# Fitting a minibinder to a RelE/ParE family toxin

The site posed a mixed chemical problem: aromatic and methionine side chains lay among positively charged arginines and exposed backbone groups, so a binder had to cover a greasy surface while accommodating its polar neighbours. The target was a type II toxin-antitoxin system RelE/ParE family toxin from Sphingomonas naphthae. All structures and binding effects here, however plausible, were computed rather than measured.

Target sequence: MRIVWTGPAEADLGVTDDYWAQYSEESADAMLLRIHSAAAFLTGMPHAGQRLEDTAARKWTVRGTNYVLLYRVIGERLDILRVHHAAEDWRTFPE

Starting binder, 84 residues: SILSKAEVIKFSDELSAMFLKKFKAELAKKDDPNAAVDIGNGKSAMQGLKEEAVEKVENGGTVEKEVLEQQFKDAFKAMLALVQ

Backbone model:
Amino acid sequence: MRIVWTGPAEADLGVTDDYWAQYSEESADAMLLRIHSAAAFLTGMPHAGQRLEDTAARKWTVRGTNYVLLYRVIGERLDILRVHHAAEDWRTFPE
Amino acid sequence: SILSKAEVIKFSDELSAMFLKKFKAELAKKDDPNAAVDIGNGKSAMQGLKEEAVEKVENGGTVEKEVLEQQFKDAFKAMLALVQ
Repeated sequence: MRIVWTGPAEADLGVTDDYWAQYSEESADAMLLRIHSAAAFLTGMPHAGQRLEDTAARKWTVRGTNYVLLYRVIGERLDILRVHHAAEDWRTFPE
Repeated sequence: SILSKAEVIKFSDELSAMFLKKFKAELAKKDDPNAAVDIGNGKSAMQGLKEEAVEKVENGGTVEKEVLEQQFKDAFKAMLALVQ
């Protein structure tokens, strides 16, 4: 299964990198690694993400972070649509 | 053995309960601060398997009991590997 990062998702990665680089290059590298590793994990379990109602998109929380991957599965392609930082007020964390 | 839609729903719910109980027990051994996120992701993964199996039957496909059970077991193993 092939991972495709859409333009918006690539921009989200850039924003993420810029944000964490303010603290350290190591923090930014670690965060991006966790995000990329989560996408790779989903290629083995592409329907593991919670399906968003009335869409083909799914969401998956990146373990150990406040980031959520928004993605969809199209045949043998896993499209990462967004890398969204969950604001404290925007969503409840799964239990 | 080939499952009806009703049997897929029932067996998927039973497998989900069993494997999530095992998953929570393993997480408790590790005392990991990410346990709530990991449990949520585990619930979502099991629900995804159930939804796929139900949809397959609704679309005229077949779901075998042994294959479904193995899919849940494999998902449980993958989830455990992820949290190590």

Each step mutated the best design so far, called the reference. Residues belong to the binder unless identified as the target's.

## 1. D32Y and N34Y

In a binder loop, D32 formed a salt bridge with target R63, while N34 lay against that arginine and hydrogen-bonded to the target's G64 backbone. Predicted affinity following these mutations turned out far lower. Neither tyrosine held a steady contact, suggesting that bulky rings could not replace the short polar groups.

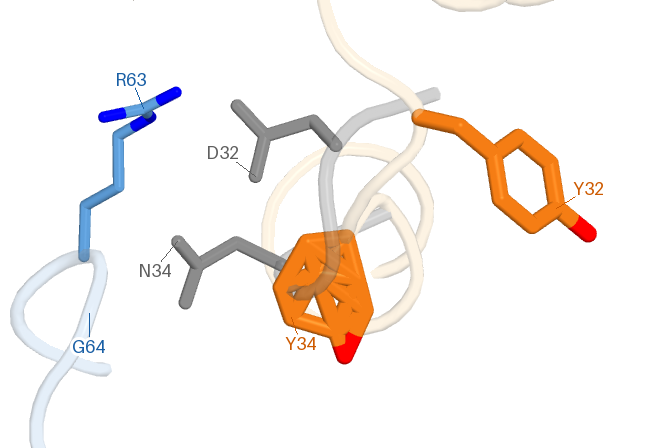
D32Y and N34Y near target R63 and G64, with old side chains gray, new ones orange and target residues blue. Dashes in these pictures mark polar contacts in a single prediction; the description keeps to bonds found in a majority of the models.

## 2. K30S, G40E and E52M

K30 and G40 had no lasting target contact; E52, on helix 2, packed against and hydrogen-bonded to target H47. For this variant, modelled affinity improved, and it became the reference. M52 kept the packing without the hydrogen bond, while S30 and E40 found no partner. Methionine may have been cheaper to bury than glutamate, but its contribution was not isolated.

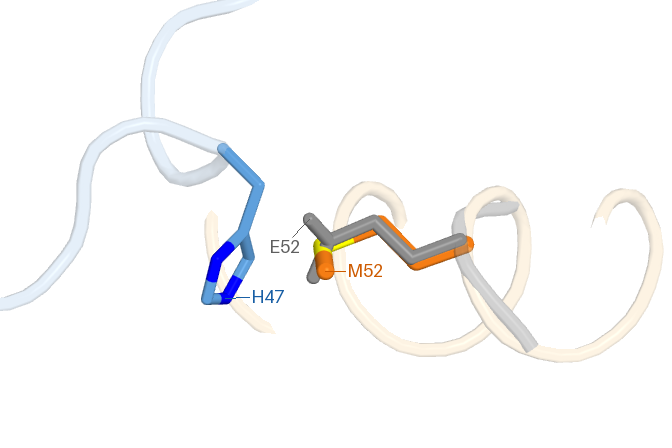
E52M beside target H47.

## 3. A45S, L49A and L82I

A45 packed against target A48 and shared a backbone hydrogen bond with it. L49 touched target H47, and L82 touched target F41 and R63. Computed target engagement was greatly reduced. S45 kept only the hydrogen bond, A49 lost contact and I82 reached only target F41, so thinner packing was the likely cause.

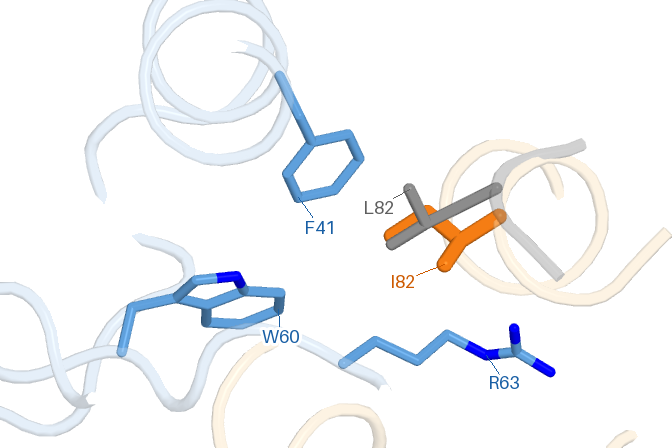
L82I with target F41, W60 and R63.

## 4. S44Y, A45I and L82Q

S44 hydrogen-bonded to the backbone of target A48 and Q50, A45 sat against target A48, and L82 spanned target F41 and R63. The variant showed a large loss in predicted affinity. I45 touched more residues and Y44 bonded to target Q50, but both positions lost their backbone bonds, and Q82 set a polar group against target F41. The added bulk probably spoiled a close fit.

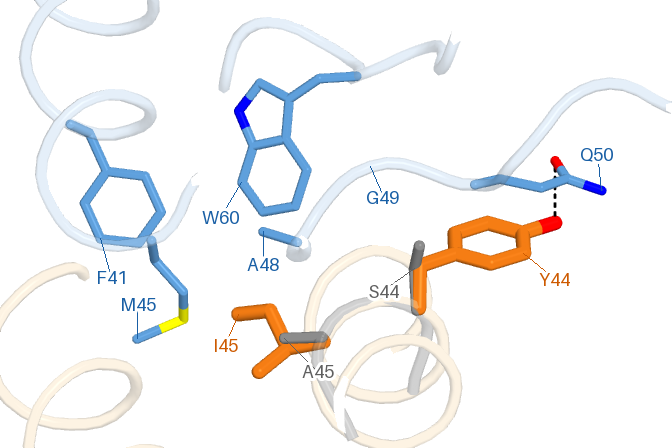
S44Y and A45I among target F41, M45, A48, Q50 and W60.

## 5. G61E and V83R

Loop residue G61 had no steady partner, while V83, on helix 3, rested against target R63. Modelled affinity came out lower. E61 remained unengaged, and R83 brought its positive charge close to the target arginine, making repulsion a plausible explanation.

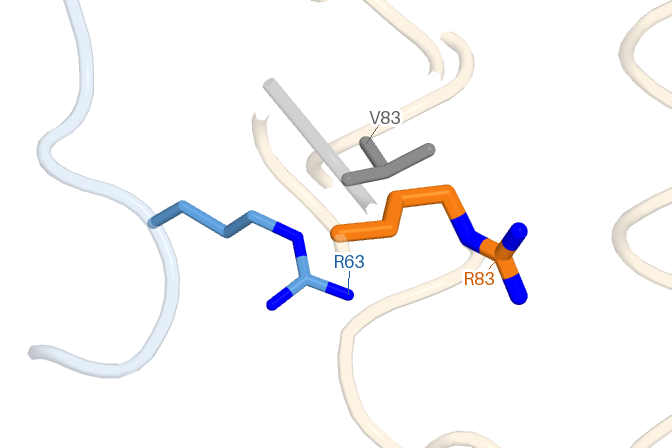
V83R beside target R63.

## 6. E51Q, A78G and V83T

E51 grazed target R51 and R58, A78 grazed target F41 and M45, and V83 packed against target R63. Predicted affinity declined. Q51 lost contact, and G78 and T83 touched the target only lightly. Removing a negative charge near arginines and trimming nonpolar surface may both have contributed.

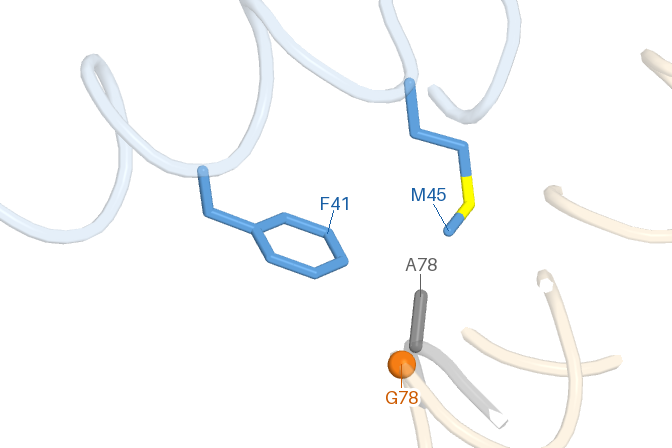
A78G near target F41 and M45.

## 7. V8I and G42F

Neither V8 on helix 1 nor G42 on helix 2 contacted the target consistently. Computed engagement improved, and both mutations were carried into the new reference. The new side chains made no steady target contact either, leaving the gain unexplained by contacts. Better internal packing, or a steadier helix without glycine, was a possibility.

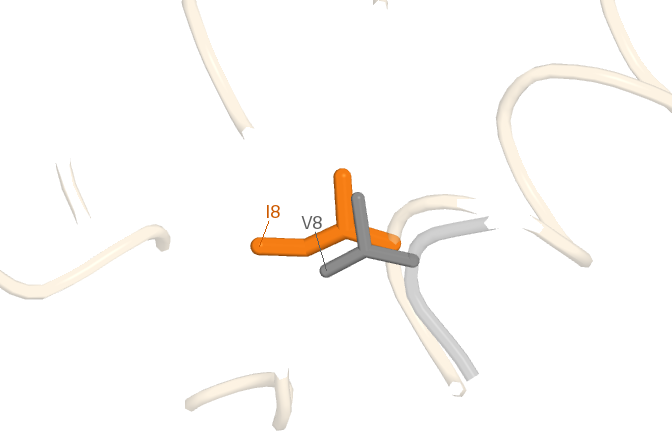
V8I, with no target residue near enough to draw.

## 8. E51K and A75V

In this reference, E51 formed a salt bridge with target R58, and A75 brushed target M45. The variant showed a loss in modelled affinity. V75 packed against the methionine, but the salt bridge disappeared, as did A45's backbone bond. Reversing a charge beside an arginine probably cost more than the packing returned.

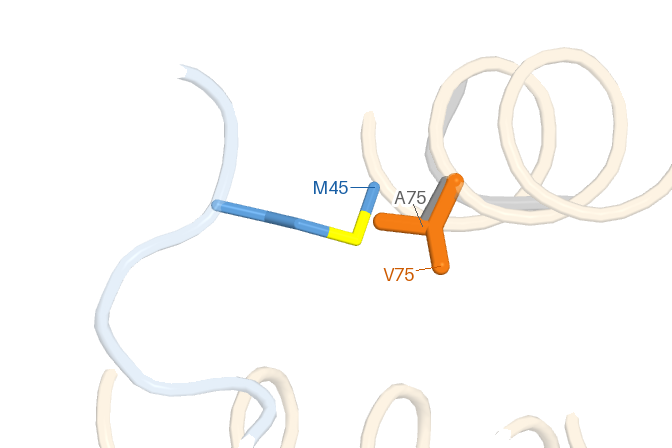
A75V beside target M45.

## 9. N41Y and L82W

N41 lay against target W60 and hydrogen-bonded to the target's T61 backbone; L82 touched target F41 and R63. Predicted affinity turned out far lower. Both rings reached additional residues, and Y41 kept the hydrogen bond. However, V37 lost its packing and S44 lost its bond to target Q50, suggesting that the rings displaced helix 2.

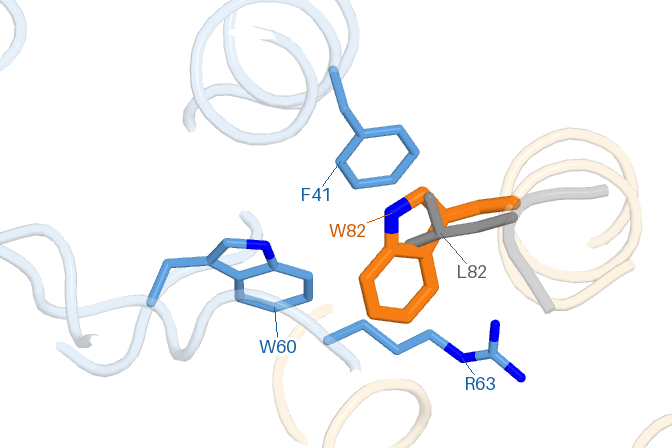
L82W with target F41, W60 and R63.

## 10. N34Q and M52N

N34 bonded to the target's G64 backbone, and M52 leaned on target H47. For this variant, computed affinity declined. Q34 preserved the bond, but N52 scarcely reached the histidine, and E51's salt bridge was lost. Asparagine may have been too short at 52, or glutamine may have shifted the loop.

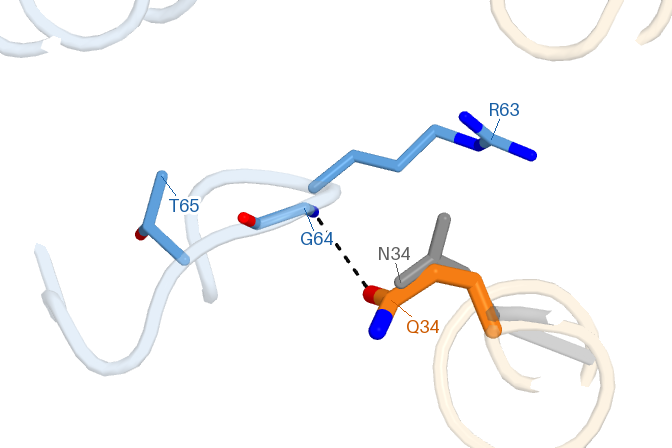
N34Q near target R63, G64 and T65.

## 11. I9E, N41Q and F76Y

I9 and F76 had no steady target partners, while N41 engaged target W60 and the T61 backbone. Predicted engagement was comparable to the reference, which was retained. Q41 kept both interactions, and E9 and Y76 added none. The longer amide apparently did the same job.

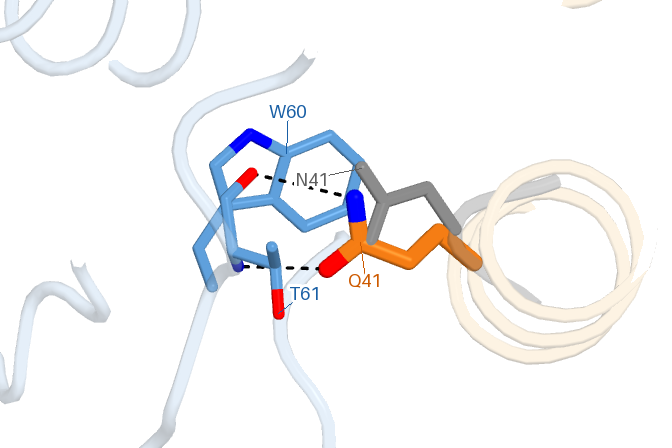
N41Q with target W60 and T61.

## 12. N34S, N41I and S44A

All three original residues hydrogen-bonded to the target backbone: N34 at G64, N41 at T61, and S44 at A48 and Q50. The variant showed a large loss in predicted affinity and could not be placed reliably on the target. Its contacts were therefore unknown, but isoleucine and alanine side chains cannot hydrogen-bond, which likely mattered.

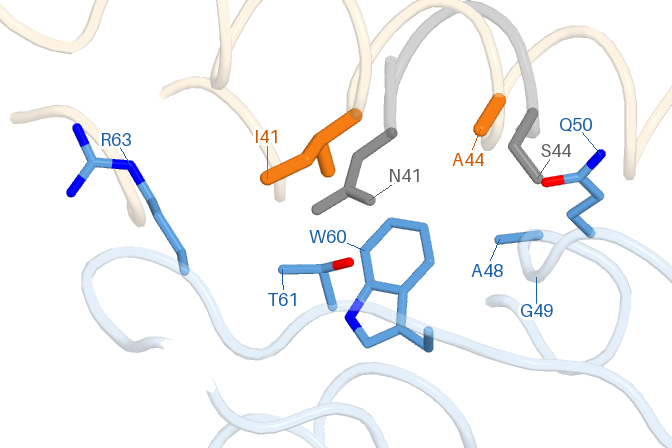
N41I and S44A with target A48, Q50, W60 and T61.

## 13. D38H and M52F

D38 formed a salt bridge with target R63, and M52 rested on target H47. Modelled affinity turned out far lower, and no dependable binding geometry emerged. Losing the acid was a plausible cause, though the rigid ring at 52 could also have interfered.

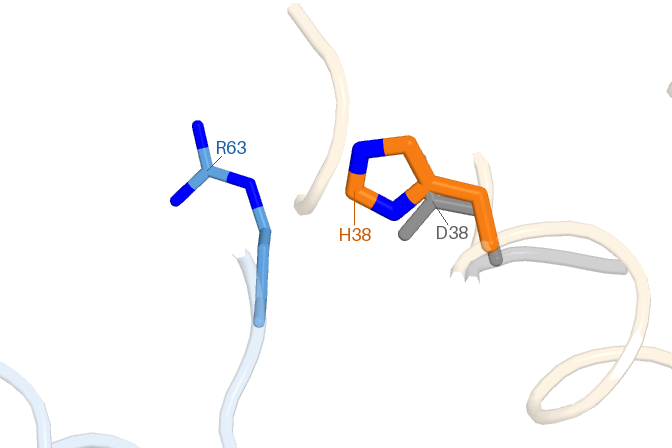
D38H with target R63.

## 14. N41D and E55D

N41 engaged target W60 and the T61 backbone, while E55 formed a salt bridge with target R51. Predicted affinity declined sharply. D41 kept the packing but lost the hydrogen bond, and the shorter D55 lost the bridge. Unlike asparagine, charged aspartate cannot donate a side-chain hydrogen bond, which may have left the target backbone unsatisfied.

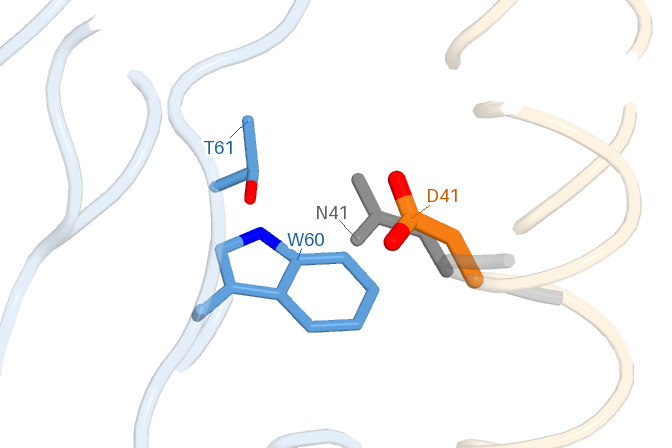
N41D with target W60 and T61.

## 15. E55R, A75L and A78R

E55 paired with target R51, A75 lightly touched target M45, and A78 sat against target F41. Computed engagement was reduced. L75 packed against the methionine, R78 traded packing on target F41 for a bond to its backbone, and R55 had no partner. The new positive charges probably suited this arginine-rich site poorly.

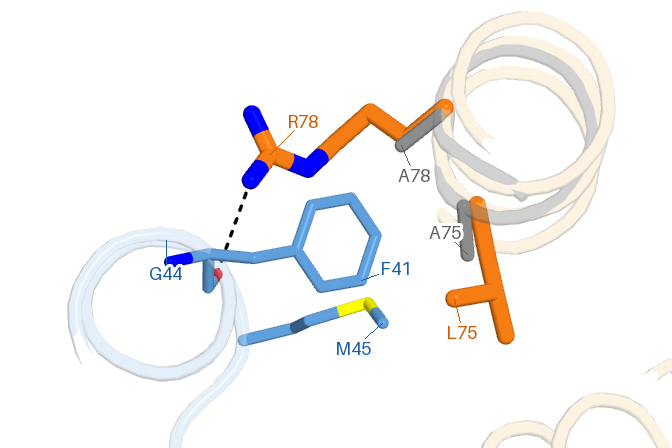
A75L and A78R near target F41, G44 and M45.

## 16. M52E, E55D and L82F

M52 touched target H47, E55 paired with target R51, and L82 spanned target F41 and R63. The variant showed essentially no change in predicted affinity, and the reference stood. E52 kept its packing, D55 lost the bridge, and F82 additionally reached target S37. Either the effects offset one another, or methionine at 52 and the bridge at 55 mattered little, which would point to N41D in step 14.

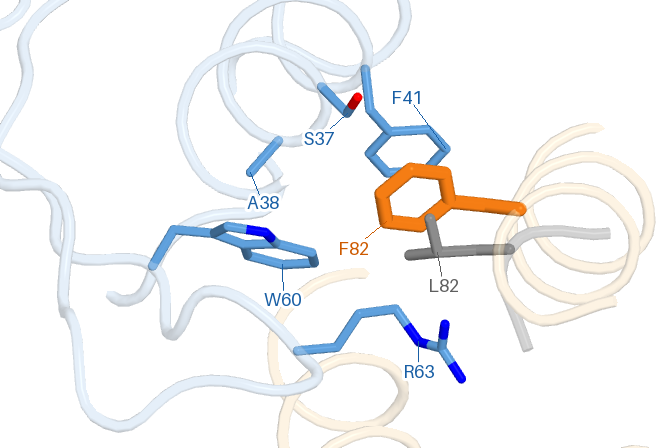
L82F among target S37, A38, F41, W60 and R63.

## What the predictions favored

The best design came from step 7 and carried V8I, K30S, G40E, G42F and E52M. Its predicted binding was far better than the starting binder's, and its interface was modelled with confidence.

Final sequence: SILSKAEIIKFSDELSAMFLKKFKAELAKSDDPNAAVDIENFKSAMQGLKEMAVEKVENGGTVEKEVLEQQFKDAFKAMLALVQ

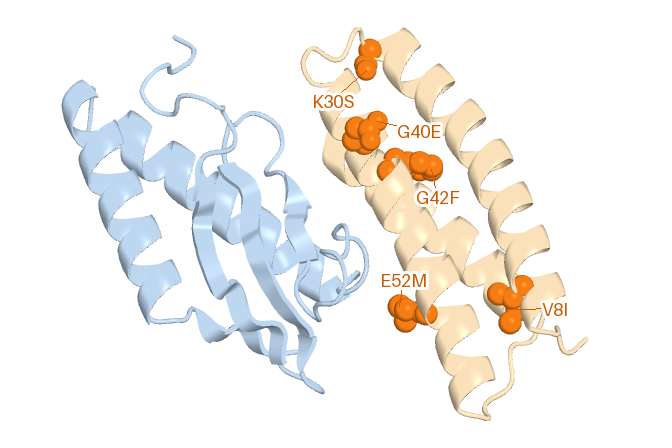
The final complex, with the target pale blue, the binder pale orange and side chains that differ from the start as orange spheres.

The predictions favored polar side chains that hydrogen-bonded to the target backbone: asparagine at 34, an amide at 41, and serine at 44 next to a small alanine at 45. Acids met the target's arginines, with D32 and D38 at target R63, E51 at target R58 and, perhaps less critically, E55 at target R51.

Nonpolar A78, M79 and L82 covered target F41, with M79 also reaching target W60, while V37 and V83 lay against target R63. Position 82 tolerated phenylalanine, and a long, flexible side chain at 52 suited target H47.

Since mutations always came in groups, individual preferences remained inferences. Overall, the predictions disfavored positive charge near the target's arginines, loss of the backbone hydrogen bonds, and bulky residues at 41, 44 and 45, even where these added contacts.